# Design review: a minibinder against TsaE

The starting design is a 67-residue minibinder that lays two helices across the tRNA threonylcarbamoyladenosine biosynthesis protein TsaE. All structures and outcomes here are computed, not measured, with each effect resting on a prediction model's score for the interface.

Target sequence: MTMQWRLADEDRQVALGEALGRALAGQGSVYLEGELGAGKTTLTRGILRAHGHQGAVKSPTYTLVEPYELGEVRVHHFDLYRLGDPEELEFIGGRDLLGEAALCVIEWPERGRGWLPEPDVRVQLYLDEPGRVAVLHAGTDHGRRVLECLAAGMPAQDDHPASRHDGRGKDMAGKDEQDS

Starting design: MLSEGEIDRKRELLIRALERIYDRLEKIAFRVRYTKDPLSPKNRKIIIRNLEIVMKQLEKLIEFIKQ

The predicted pose of the binder on its target:
Amino acid sequence: MTMQWRLADEDRQVALGEALGRALAGQGSVYLEGELGAGKTTLTRGILRAHGHQGAVKSPTYTLVEPYELGEVRVHHFDLYRLGDPEELEFIGGRDLLGEAALCVIEWPERGRGWLPEPDVRVQLYLDEPGRVAVLHAGTDHGRRVLECLAAGMPAQDDHPASRHDGRGKDMAGKDEQDS
Amino acid sequence: MLSEGEIDRKRELLIRALERIYDRLEKIAFRVRYTKDPLSPKNRKIIIRNLEIVMKQLEKLIEFIKQ
């Protein structure tokens, strides 16, 4: 199951994150793939906002994981950019963190290949100047239900000619949304 | 039984794991130093959760070394 959204600016990226966060409802795993500056942390900010987080969101490149205790919901935000060896995930208790009744959001999951399980939802973010394209894949039955819920709340956007015409501009918020 | 290359890999894993623990402890210390009330109910939860992660990291390192 695959769905796609065209995101004209940062506000749209946060809005997709919020809708995805509501659909996840405090449980599941989301892998965020994309180049530096593609909007992974911006999407994560939306997911956290859906669970009541009001503060800044910075990617945990040095500690690899940032825990959030949001009422009855736990969120574990991972950034694996600086991961040298997937076995390092064992040393941070990654199996426990992924196995808890929690929501896990993982940036740069490809750095953990060979150790990480399949996610409920995989998100691929692409530059499509002046905006972004988010391609979401369900990896599990839970992921399929999440995507169905997301689409009911935020229908997929038309990715046709207006977006193509504007695709070469840089009218998005700056390139360094992923300042990790 | 380990090869020279595997010994070097294990050394790097241990060093990186220790560095991650140091970074998390430093993050906790920074929160304590620069938060107006570090022992408020909200900050207690945050600090305790991060300390629990450090405890798990130490536990995993000990297990690894015992092998």

Binder helix 1 presents arginines to the target's acidic D85, E87 and E88 and to its backbone around Y62 to V65. Helix 2 runs from target P67 and E69 toward I92 and D96, and both helices meet target F91. Each step modifies the baseline, meaning the best design so far.

1. R9L, R20F and D23E alter helix 1. R9 forms salt bridges with target D85 and E87, and D23 grazes target Y62 and T63. R20 pairs with target E88, rests against L64 and hydrogen-bonds to the Y62 and R82 backbones. The variant is inferior by the score and is dropped. L9 only brushes target D85, F20 lies against target L64 and I92, and E23 meets target Y62. The new packing probably fails to repay the lost polar bonds, though no substitution is isolated.

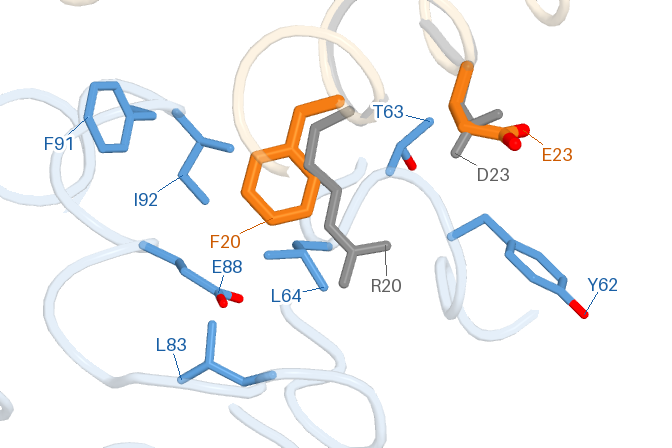
R20F and D23E near target Y62, L64, E88 and I92, with old side chains gray, new ones orange and target residues blue. In every panel, a dashed line is a polar contact in that particular model; the text goes by what most predictions agree on, which may be fewer bonds.

2. A17R replaces a helix 1 alanine that sits against target F91. The result is far inferior by the score, and the binder can no longer be placed reliably. A long, charged side chain probably cannot fit so close to the ring.

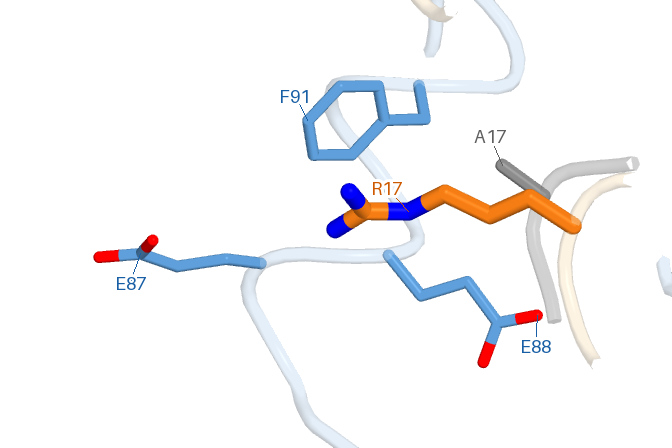
A17R beside target E87, E88 and F91.

3. R16V, N50Y and F64V span both helices. R16 forms a salt bridge with target E88, while on helix 2, N50 touches target P67 and F64 touches target F91. By the score, this combination is far inferior. Its placement is too uncertain for contacts to show which substitution is responsible.

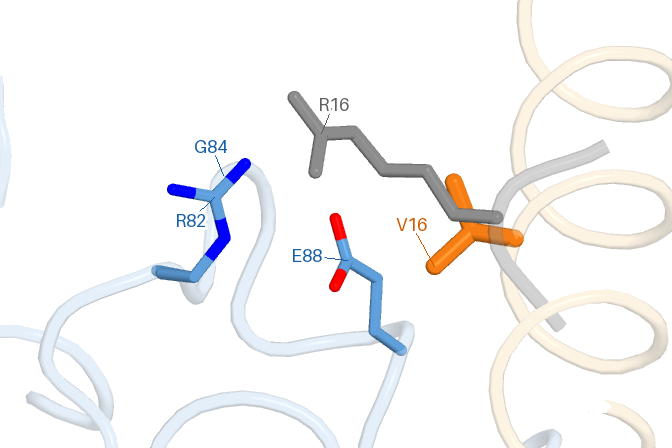
R16V with target R82, G84 and E88.

4. R24A, R49K and I53L come together. On helix 1, R24 hydrogen-bonds to the target backbone at T63 and V65. On helix 2, R49 and I53 touch target P67, and R49 also bonds with target E69, E100 and H76. The variant scores as inferior, so the starting design remains the baseline. A24 loses the backbone bonds, K49 keeps E69 but gives up E100 and H76, and L53 stays on P67. These losses may outweigh a new salt bridge from binder K60 to target D96.

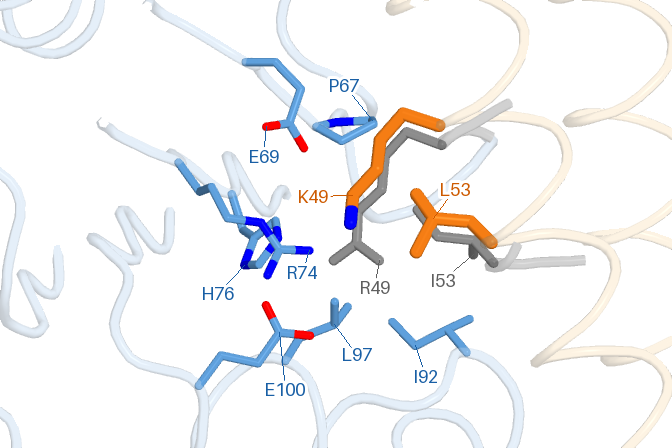
R49K and I53L near target P67, E69, H76 and E100.

5. L61V shortens a helix 2 residue that leans on target F91. It is superior by the score and enters the baseline. V61 still contacts F91, so the contacts do not explain the gain, though the smaller side chain may fit the ring more comfortably.

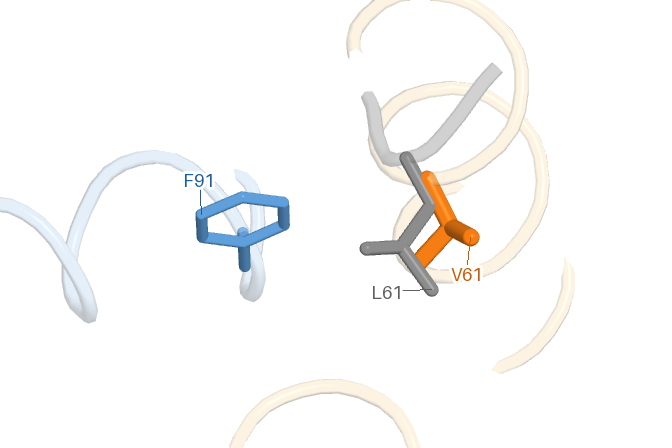
L61V next to target F91.

6. L13K puts a charge on helix 1, where leucine lies against target D85, E87 and F91. The score is essentially level, and the baseline keeps leucine. K13 leaves F91 and forms salt bridges with D85 and E87, while binder R9 loses its own. One cation seems simply to replace another.

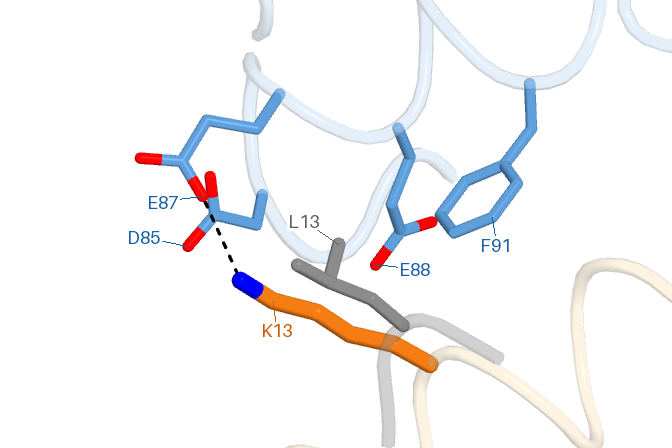
L13K among target D85, E87, E88 and F91.

7. R9S removes the helix 1 arginine that pairs with target D85 and E87. The design is inferior by the score, and R9 stays. Serine makes no lasting contact with the target, which suggests that this acidic patch needs a positive partner within reach.

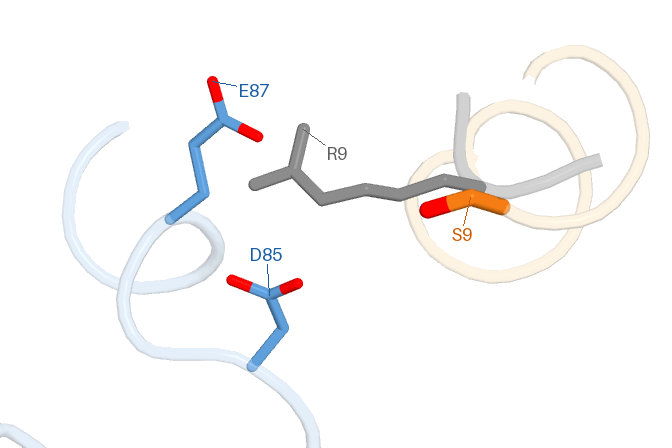
R9S opposite target D85 and E87.

8. I53L, now alone, reshapes the helix 2 side chain resting on target P67. It proves superior by the score and joins V61 in the baseline. Leucine touches the same proline, perhaps fitting better or favoring the helix more than β-branched isoleucine does. The loss in step 4 therefore probably comes from R24A, R49K or both.

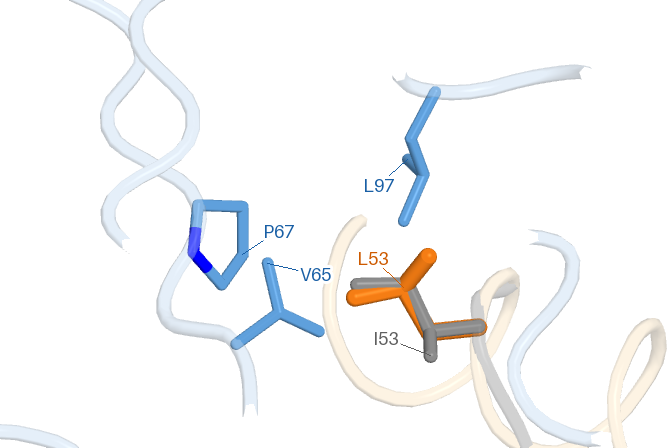
I53L with target V65, P67 and L97.

9. R20Q replaces the helix 1 arginine that engages target E88, L64 and the Y62 and R82 backbones. The score marks it as inferior, and it is set aside. Q20 keeps L64 and hydrogen-bonds to E88, while binder R16 picks up the R82 backbone. Shorter, neutral glutamine apparently cannot match arginine's reach and charge.

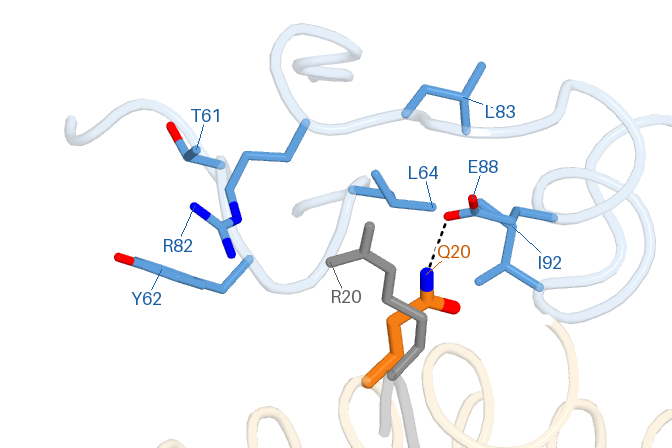
R20Q near target Y62, L64, R82 and E88.

10. L53V trims the helix 2 leucine lying against target P67. This design is far inferior by the score, so leucine remains. Valine scarcely reaches the proline, implying that the predicted interface depends heavily on nonpolar packing here.

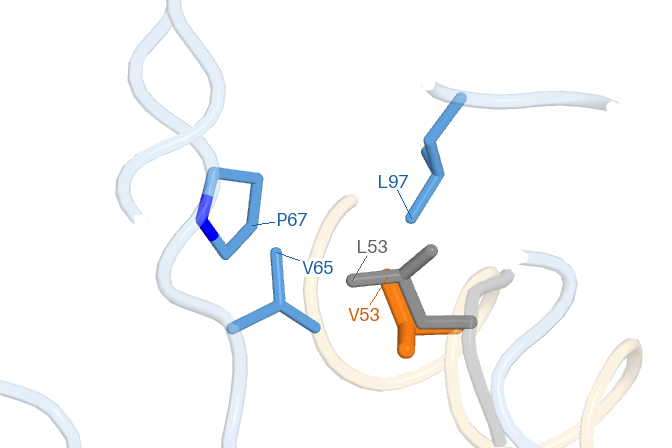
L53V facing target V65, P67 and L97.

11. R16D, R20I and L53F replace the helix 1 arginines paired with target E88 and the helix 2 leucine on target P67. The outcome is far inferior by the score, with no dependable binding geometry. Aspartate may repel E88 and phenylalanine may crowd P67, but the effects cannot be separated.

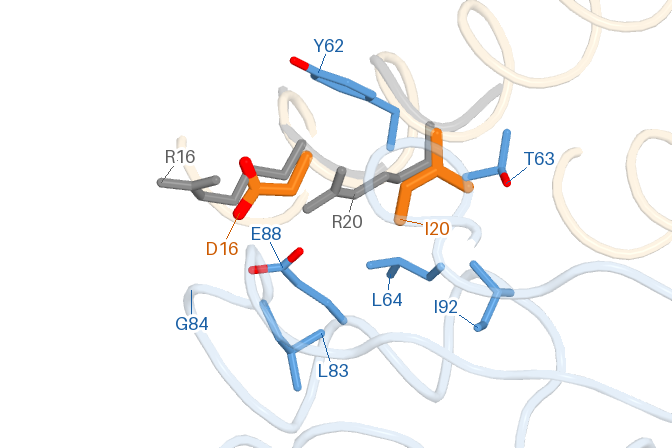
R20I and R16D, overlaid on the earlier design's pose, near target Y62, L64 and E88.

12. R24F puts an aromatic ring on helix 1, where arginine touches target T63 and bonds to the T63 and V65 backbones. The two designs are comparable by the score, and R24 is retained. F24 rests against T63 and V65, binder K27 and R31 gain contacts with target E66, and binder R20 releases target R82. The gains plausibly offset the lost hydrogen bonds.

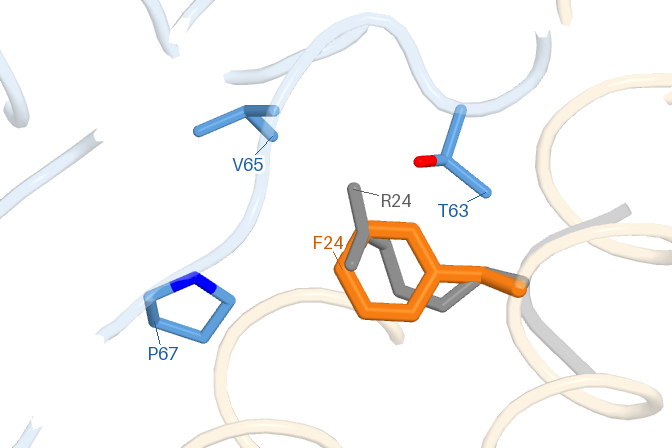
R24F alongside target T63, V65 and P67.

13. D23T, R24K and L53N affect both helices. D23 skims target Y62 and T63, R24 holds the neighboring target backbone, and L53 covers target P67. By the score, the variant is far inferior. T23 meets T63 and K24 pairs with target E66, but N53 has no stable partner, and binder R20 loses its backbone bonds. Given step 10, uncovering P67 is a likely contributor.

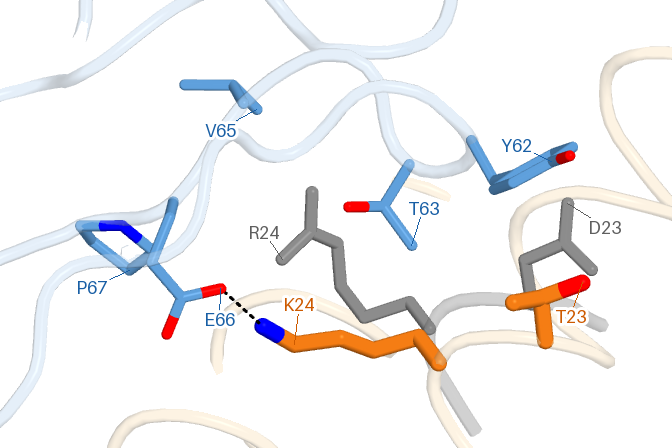
R24K and D23T near target Y62, T63, V65 and E66.

14. L13K, L53A and Q57R are combined. L13 contacts target D85, E87 and F91, while on helix 2, L53 meets target P67 and Q57 meets target I92. The design rates far inferior by the score and is discarded. No trustworthy placement emerges. Since L13K alone is neutral, suspicion falls on the shortened residue 53, although Q57R may contribute.

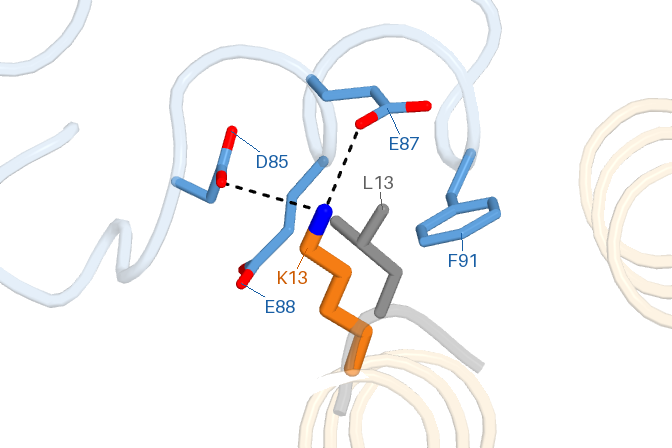
L13K beside target D85, E87, E88 and F91.

15. I15V, K56L and F64Y involve both helices. I15 on helix 1 has no persistent target contact, while on helix 2, K56 pairs with target D96 and F64 lies against target F91. The combination is superior by the score and becomes the baseline. V15 remains out of contact, L56 settles against target G93 and D96, and Y64 stays on F91. The added packing at 56 may help, but no substitution can be credited individually.

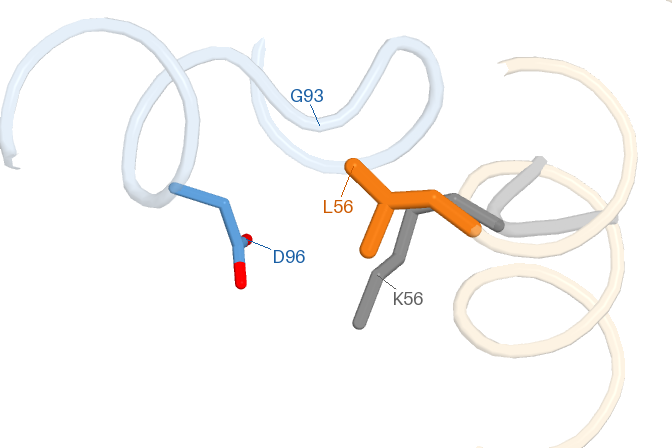
K56L with target G93 and D96.

The best design carries I15V, I53L, K56L, L61V and F64Y. It is far superior to the start by the score, and its interface is predicted with confidence.

Final design: MLSEGEIDRKRELLVRALERIYDRLEKIAFRVRYTKDPLSPKNRKIIIRNLELVMLQLEKVIEYIKQ

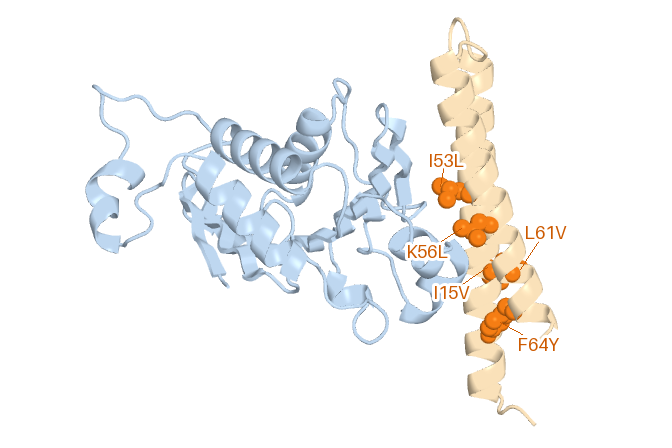
The final complex, with the target pale blue, the binder pale orange and side chains that differ from the start as orange spheres.

On helix 1, the predictions favor long, positive side chains: R9 toward target D85 and E87, and R16 and R20 toward target E88. Binder position 13 tolerates leucine or lysine, and position 24 arginine or phenylalanine. Around target F91, they favor small A17 and compact V61, accompanied in the best design by an aromatic residue at 64.

On helix 2, the clearest preference is leucine at 53, which in the final model touches target P67 and L97. Binder R49 pairs with target E69 and E100, Q57 engages target I92, and L56 and K60 meet target D96, although none of these is tested alone. The predictions argue against shortening residue 53, putting a bulky charged residue at 17, or trading the arginines at 9 and 20 for neutral side chains.